# Shaping a nanobody against an SCP2 domain-containing protein

The target, an SCP2 domain-containing protein: MNKRMVLGSDEYLSKFKEKINSDKEYAELASSVDDSYTLVLQSEPDKGIQETRVVGFEIKEGKMTDIWTGERETSFILSAPYRVWVDILLGKIGANRAFITRKLSIKGNMPRLLKTAKATDKLVTLLRELPTEFHGEYKSKSFG

The starting nanobody (VHH): EVQLVESGGGLVQAGGSLRLSCVASGITIRDSLLAWYRQPPGNERDWVATIENDETDYADSVKGRFTVSRDNAKNTLYLQMNSLEPEDTATYYCWDFYNDIWGQGTLVTVSS

Folding the sequences together gives this model.
């Protein structure tokens, strides 16, 4: 059995929530967060990413209270091609840098999002601890 | 009394070089995400370059000509601009992302 979890699968999302909710540092950094997020992993058919994938989650008082697949109305919408999400998870670019360099598109209240930038960095660090399998041509970059 | 102050702008001939500085006071830039933006006359402010720790990113229009760097001991961000073109004419701003503070800008004019 493959010990890696496919990015965005039900197993991956369950472990993501568990990882976030067990981390004391994240709880402190995100203690004032009360927001929800939609992540859009845009398709790249020429790279074997045939469909856009959408996941969402909600953070309240340092805890992830819900996580789901598909679209819901959320405080923020973060969109980028699948490759950008791969680069973020591999540590090739930070999420905040991806936003500034316009590789990651964000819709929502920008001043409020900027105040949570350190919590975002910690969340990505925690995601990098999950054994992850990517899709399509990016399978060769899978880790863990 | 937190501020960012840019300097080093001026008039330069096409093909020339300038080095911009951005001195921070009241805050430290050591662990921050820093960026240069520019606003050409009559246009919106555009991203130019970013530095976080030792990692840098550049807009396609300046790659290979501009270099962003910083000196943490002097609390200063730099932009070395080489092979300047008239299209580089703009007011240049520095931005500290984590502290959400902008400088007031320094004008660079590149004549043909």
């Amino acid at each position: 059995m493959n010990k890696r979890m496919v990015l965005g699968s039900d197993e991956y999302l369950s472990k993501f929530k568990e990882k976030i909710n067990s981390d004391k540092e994240y709880a402190e950094l995100a203690s004032s967060v009360d927001d929800s997020y939609t992540l859009v992993l845009q398709s790249e058919p020429d790279k074997g990413i045939q469909e856009t994938r959408v996941v969402g989650f909600e953070i309240k008082e340092g805890k992830m209270t819900d996580i789901w697949t598909g679209e819901r109305e959320t405080s923020f919408i973060l969109s980028a091609p699948y490759r950008v999400w791969v680069d973020i998870l591999l540590g090739k670019i930070g999420a905040n840098r991806a936003f500034i360099t316009r590789k990651l598109s964000i819709k929502g209240n920008m001043p409020r999002l900027l105040k949570t930038a350190k919590a975002t960095d910690k969340l990505v660090t925690l995601l990098r601890e999950l054994p992850t399998e990517f899709h399509g041509e990016y399978k060769s970059k899978s880790f863990g | 009394e937190v501020q960012l102050v840019e300097s080093g702008g001026g008039l330069v001939q096409a093909g020339g070089s300038l080095r911009l500085s951005c001195v921070a006071s009241g805050i430290t830039i050591r662990d921050s995400l820093l960026a240069w933006y520019r606003q050409p006359p009559g246009n919106e402010r555009d991203w130019v370059a970013t530095i976080e720790n030792d990692e840098t990113d550049y807009a396609d229009s300046v790659k290979g000509r501009f270099t962003v760097s910083r000196d943490n001991a002097k609390n200063t961000l730099y932009l070395q601009m080489n092979s300047l073109e008239p299209e580089d004419t703009a007011t240049y701003y520095c931005w500290d992302f984590y502290n959400d503070i902008w400088g007031q800008g320094t004008l660079v004019t590149v004549s043909s």

The site is largely helical, with the target's nonpolar Ile100, Leu114 and Ala117 lying among its polar Asn96, Arg97, Thr101 and Asp121. The nanobody meets it with all three CDR loops and a framework tryptophan, Trp47. Numbering runs sequentially along each chain, without an antibody scheme.

All structures and binding outcomes here are computed, not measured. Each mutant is built from, and compared with, the current lead, meaning the best design so far.

## The side chains around target Arg97 and Ile100

As a result of L33M, predicted affinity toward the target drops. The binder's Leu33, in CDR1, rests against target Asn96, Arg97 and Ile100. Methionine is also nonpolar but is longer and more flexible, so it may fill this spot less neatly. The mutant cannot be placed reliably on the target, which leaves its contacts unknown.

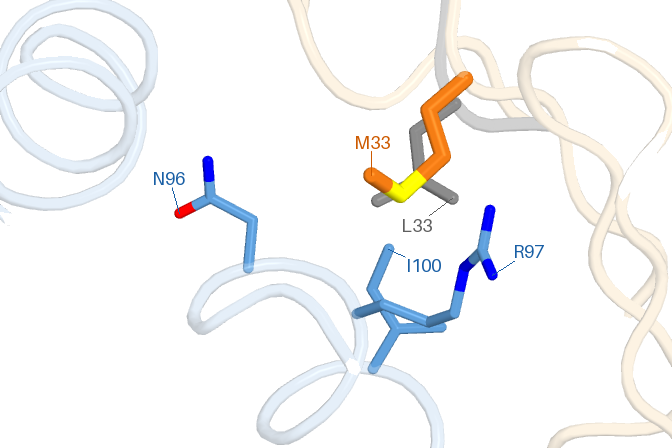
L33M beside target Asn96, Arg97 and Ile100, with the old side chain in gray, the new one in orange and target residues in blue. Here and below, any dashes link polar atoms that lie close in one sampled model; some don't hold up in repeat predictions, and the text doesn't count them.

Once T50L, D57Q and W95F are introduced, the nanobody becomes a far weaker predicted binder. In the lead, Thr50 only grazes target Arg97 and Ile100, Asp57 forms a salt bridge with that arginine, and Trp95 covers target Ile100 and Leu114. Glutamine gives up the charge, while phenylalanine offers a smaller ring. No dependable pose emerges, and the three effects cannot be separated.

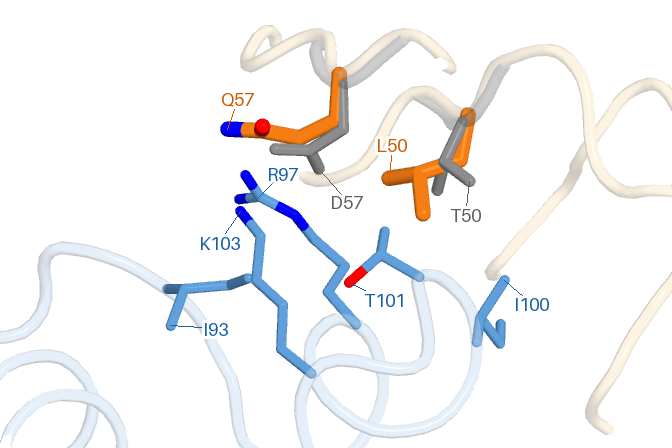
D57Q and T50L, overlaid on the lead's pose, near target Arg97, Ile100 and Thr101.

For the mutant with L33W, Y98K and D100W, we'd expect binding to be much weaker than the current lead's. The binder's Tyr98, in CDR3, hydrogen bonds to target Asn96 and Asp121 and lies against Ala117. Lysine might pair with an aspartate, but it has no flat ring for packing. The tryptophans add bulk at binder Leu33 and at binder Asp100, which just brushes target Leu114. With the mutant's placement uncertain, any of these could be responsible.

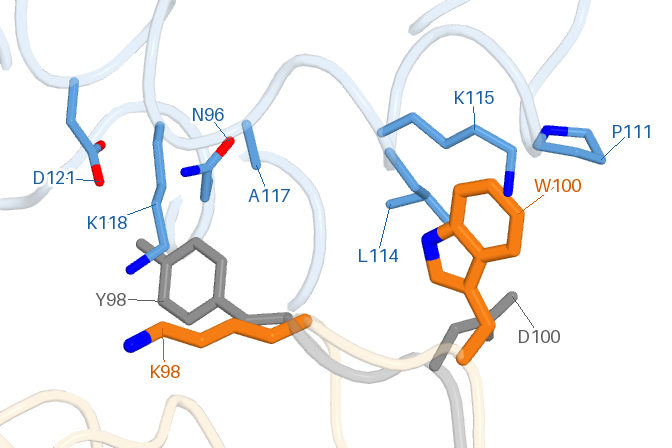
D100W and Y98K, overlaid on the lead's pose, near target Asn96, Leu114, Ala117 and Asp121.

When E52R is introduced, the modelled complex is far weaker. The binder's Glu52, in CDR2, lies against target Arg97 and close to the like-charged Asp121. Reversing its charge could relieve that repulsion, but it also brings a long, positive side chain toward the target's arginine. That clash remains a guess, because the mutant has no trustworthy pose.

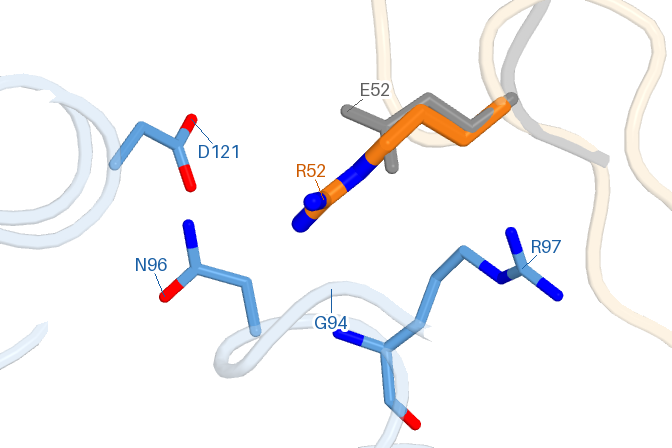
E52R, overlaid on the lead's pose, near target Asn96, Arg97 and Asp121.

As a result of T50L alone, the nanobody gains predicted affinity. Where threonine hardly reaches target Arg97 and Ile100, leucine at this CDR2 position packs against both. Its larger nonpolar side chain probably suits the isoleucine and the hydrocarbon stem of the arginine. The gain comes even though binder Leu33 loses contact with target Arg97, and binder Asp57 eases away from target Thr101.

This mutant becomes the current lead. It also suggests that the earlier triple containing T50L suffered from D57Q, W95F or the combination.

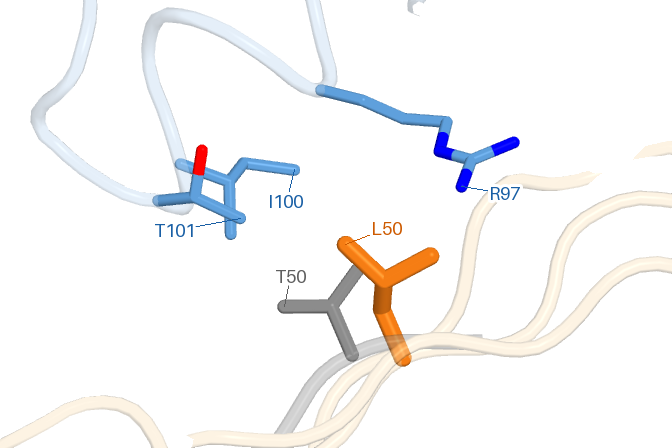
T50L beside target Arg97, Ile100 and Thr101.

## The nonpolar patch and its neighbors

Once R30S, N53G and F97H are introduced, the nanobody is predicted to bind more weakly. Binder positions 30 and 53 make no lasting target contact before or after. Its Phe97, in CDR3, nestles among target Asn96, Phe99, Ile100, Leu114 and Ala117. Histidine hydrogen bonds to that asparagine and still touches the alanine, but leaves the larger nonpolar residues.

The binder's Tyr98 also loses packing against target Ala117 and Lys118, although contacts appear around target Arg97 and Thr101. Reduced nonpolar burial is a plausible cause, but no single mutation is isolated.

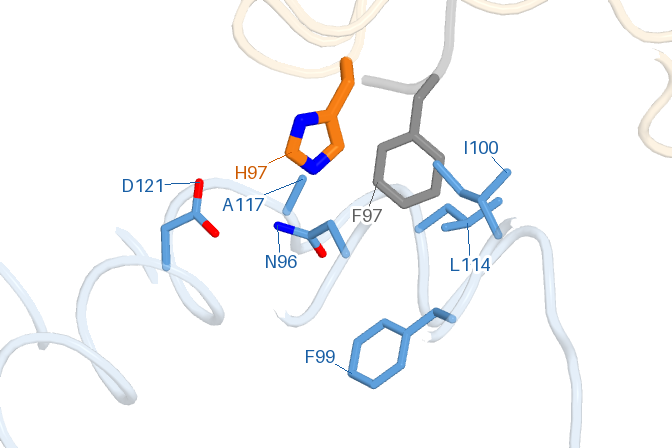
F97H among target Asn96, Phe99, Ile100, Leu114 and Ala117.

For the mutant with L33G, L50V and D57Y, we'd expect far weaker binding than the current lead's. Both binder leucines touch target Ile100. Glycine removes one side chain and valine shortens the other, while tyrosine puts a bulky neutral ring near target Thr101. Lost packing may contribute, but there is no reliable pose to confirm it.

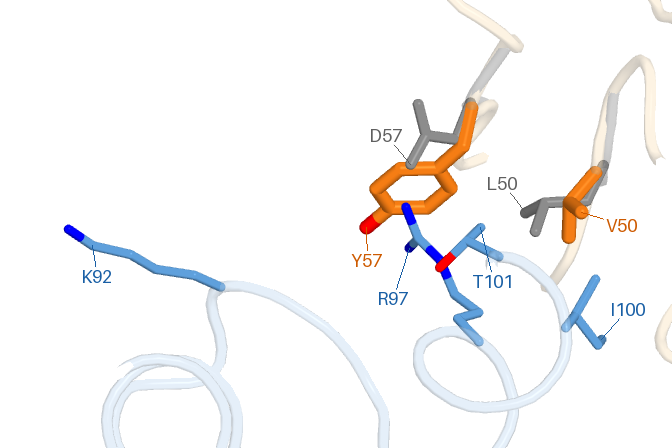
L50V and D57Y, overlaid on the lead's pose, near target Arg97, Ile100 and Thr101.

When R30S, W95M and F97H are introduced, the modelled complex is far tighter, and all three pass into the current lead. Binder Ser30 stays off the interface, and Met95 gives up the tryptophan's contacts with target Ile100 and Leu114. This time the binder's His97 packs against those same residues. Its Asp100 moves from target Leu114 into a salt bridge with target Lys115, while its Tyr98 loses the hydrogen bond to target Asp121.

R30S and F97H also appeared in a mutant with weaker predicted binding, so context matters. Removing the bulky tryptophan may let CDR3 settle differently, though the two mutants also differ at position 53.

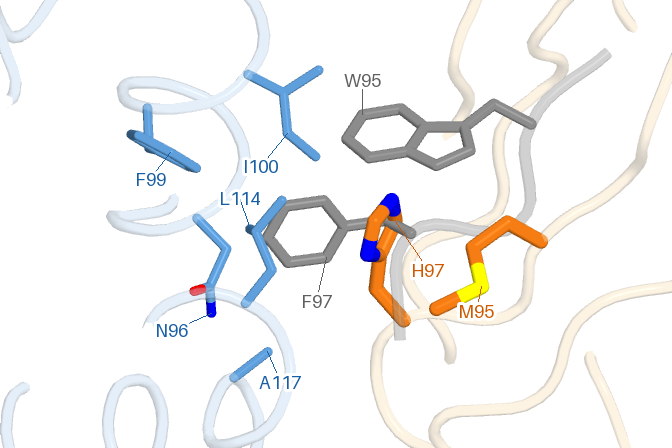
F97H and W95M near target Asn96, Ile100, Leu114 and Ala117.

## The salt bridges and the aromatic contacts

As a result of D100S, predicted affinity falls. The binder's Asp100 both packs against target Lys115 and pairs with its charge. Serine manages a hydrogen bond to that lysine's backbone, but it is short and neutral. Since this is the only mutation, the salt bridge looks valuable.

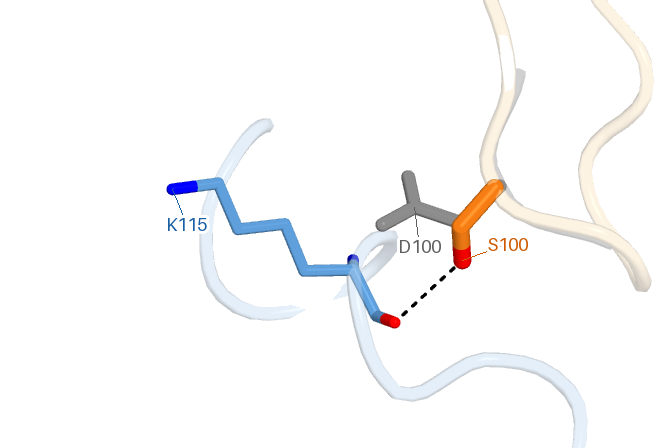
D100S beside target Lys115.

Once L50W, D57E and H97T are introduced, the nanobody becomes a much weaker predicted binder. Tryptophan may be too large for leucine's place against target Arg97 and Ile100. Glutamate lengthens the side chain that bridges to that arginine, and threonine removes the ring lying on target Ile100 and Leu114. The mutant finds no convincing pose, so these remain possibilities.

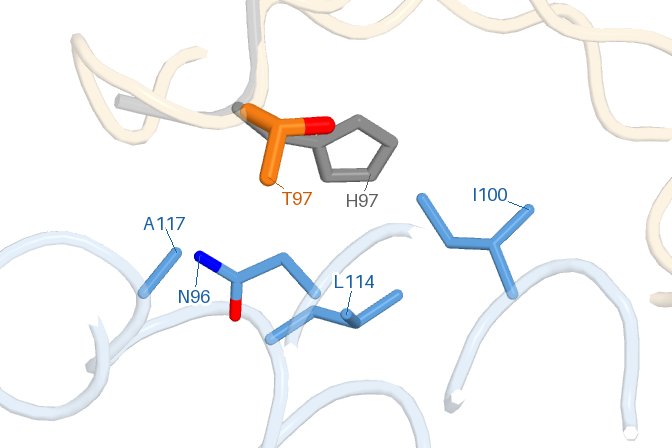
H97T near target Asn96, Ile100, Leu114 and Ala117.

For the mutant with L50T, D57E and Y98I, we'd expect binding to fall well below the current lead's. L50T undoes an earlier gain, and D57E again lengthens the acid facing target Arg97. Y98I swaps a ring spread over target Ala117, Lys118 and Asp121 for a shorter, branched side chain. The complex is too uncertain to show which matters most.

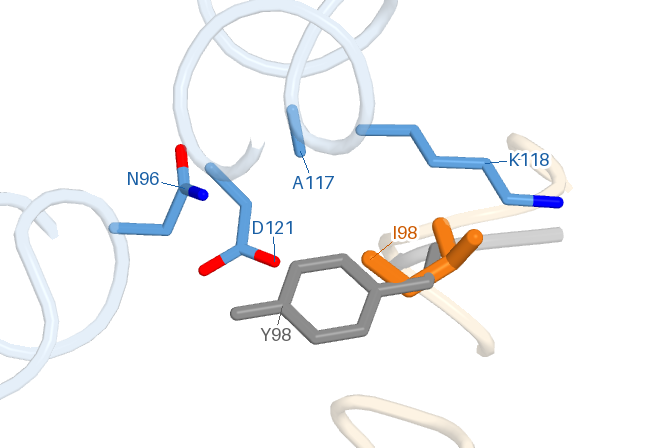
Y98I, overlaid on the lead's pose, near target Ala117, Lys118 and Asp121.

When N53G, E55A and Y98F are introduced, the computed complex is tighter, and this mutant becomes the current lead. Binder Gly53 has no steady contact, and Ala55 still touches target Arg97 despite losing glutamate's salt bridge. Binder Phe98 keeps tyrosine's packing against target Ala117, Lys118 and Asp121. The hydroxyl was no longer hydrogen bonding to the target, so it may be dispensable, but the contacts do not explain the gain.

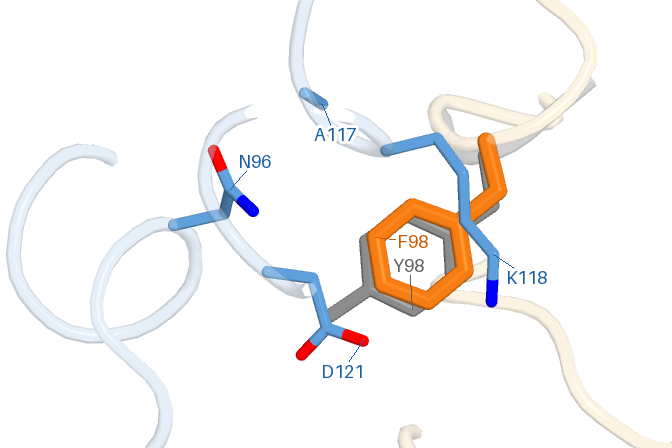
Y98F beside target Ala117, Lys118 and Asp121.

## The polar rim around target Asp121

As a result of D57Y, F98W and D100E, predicted affinity drops sharply. Binder Tyr57 touches target Arg97 without a salt bridge. Binder Glu100 likewise loses the bridge to target Lys115, and hydrogen bonds to the backbone of target Ala117 and Lys118. The new Trp98 keeps phenylalanine's partners. Losing both bridges is a likely cost, which new contacts, including a bridge from binder Asp46 to target Arg102, apparently do not repay.

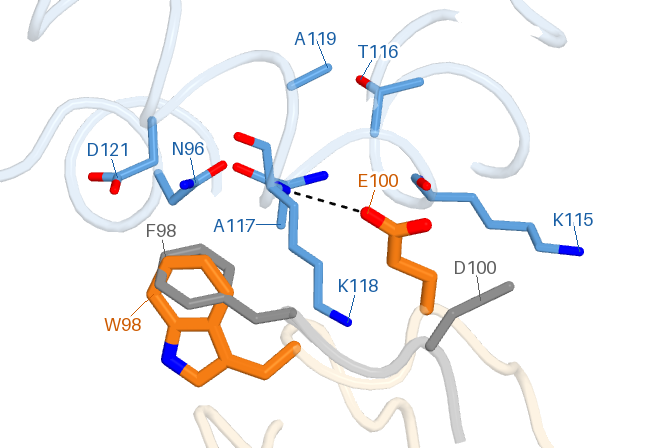
F98W and D100E near target Lys115, Ala117, Lys118 and Asp121.

Once E52S is introduced, the nanobody is predicted to bind far more weakly. Serine removes the like charge near target Asp121, but only skims that residue and nearby Ala117 and Lys118. The whole pose shifts. Binder Trp47 and Tyr58 pick up target Arg97, while binder Ala55 loses it. The binder's Asp57 also leaves target Thr101, and its Phe98 leaves target Ala117. Glutamate may help set the binding orientation, although its own contacts don't reveal how.

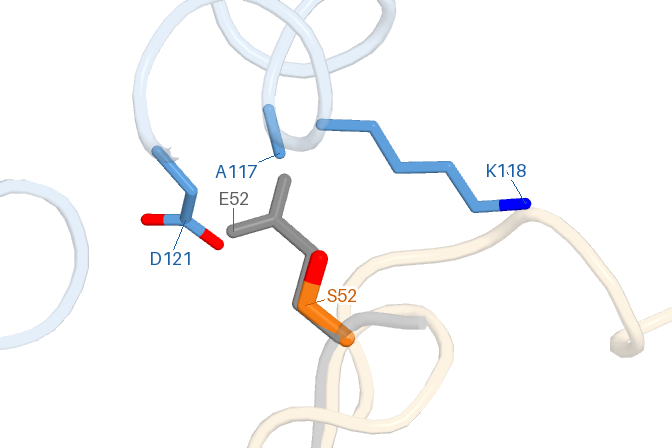
E52S, with the old binder overlaid on the new pose, near target Ala117, Lys118 and Asp121.

For the mutant with E52D, D57E and F98Y, we'd expect much weaker binding than the current lead's. The binder's shorter Asp52 scarcely reaches target Arg97, and its longer Glu57 bridges to target Lys103 instead of that arginine. Binder Tyr98 regains a hydrogen bond to target Asp121, while binder Ala55 loses its contact. Every charge is preserved, which suggests that side chain reach matters too, though the mutations are not tested separately.

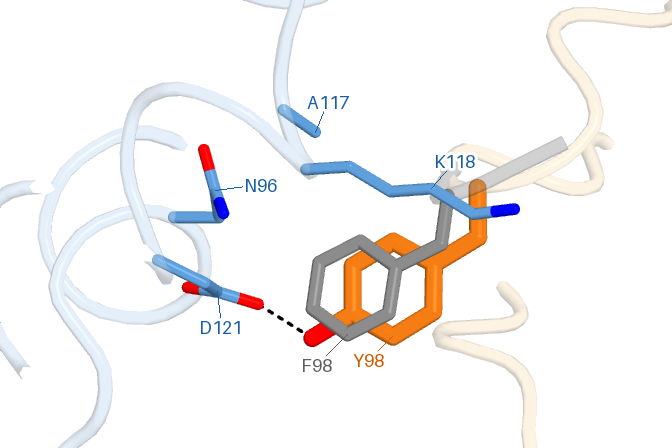
F98Y beside target Ala117, Lys118 and Asp121.

## What this surface asks of a binder

The best design overall carries R30S, T50L, N53G, E55A, W95M, F97H and Y98F. Its interface is modelled with confidence, and its predicted binding is far stronger than the starting nanobody's.

Its sequence: EVQLVESGGGLVQAGGSLRLSCVASGITISDSLLAWYRQPPGNERDWVALIEGDATDYADSVKGRFTVSRDNAKNTLYLQMNSLEPEDTATYYCMDHFNDIWGQGTLVTVSS

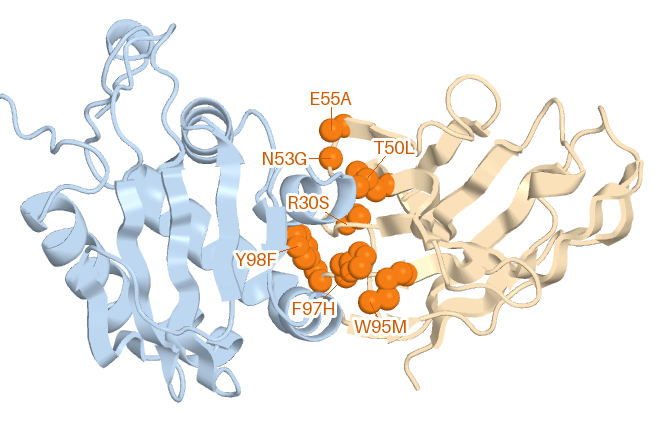
The final complex, with the target in pale blue, the binder in pale orange and side chains that differ from the start as orange spheres.

The predictions favor close packing around target Ile100, supplied by the binder's Trp47, Leu50 and His97. Leucine at 50 is supported by a single mutation, whereas histidine at 97 is favored only in designs that also have methionine at 95. The best design keeps leucine at 33 against target Asn96, and an aromatic ring at 98 over target Ala117, Lys118 and Asp121.

Around that core, the predictions favor short acids: binder Asp57 for target Arg97, and binder Asp100 for target Lys115. Every mutant altering position 57 fares far worse, though always alongside other mutations. Glutamate is preferred at 52, despite its like-charged neighbor.

The predictions argue against replacing the binder's Leu33, shrinking or greatly enlarging its Leu50, putting serine or arginine at 52, and neutralizing or lengthening the acids at 57 and 100.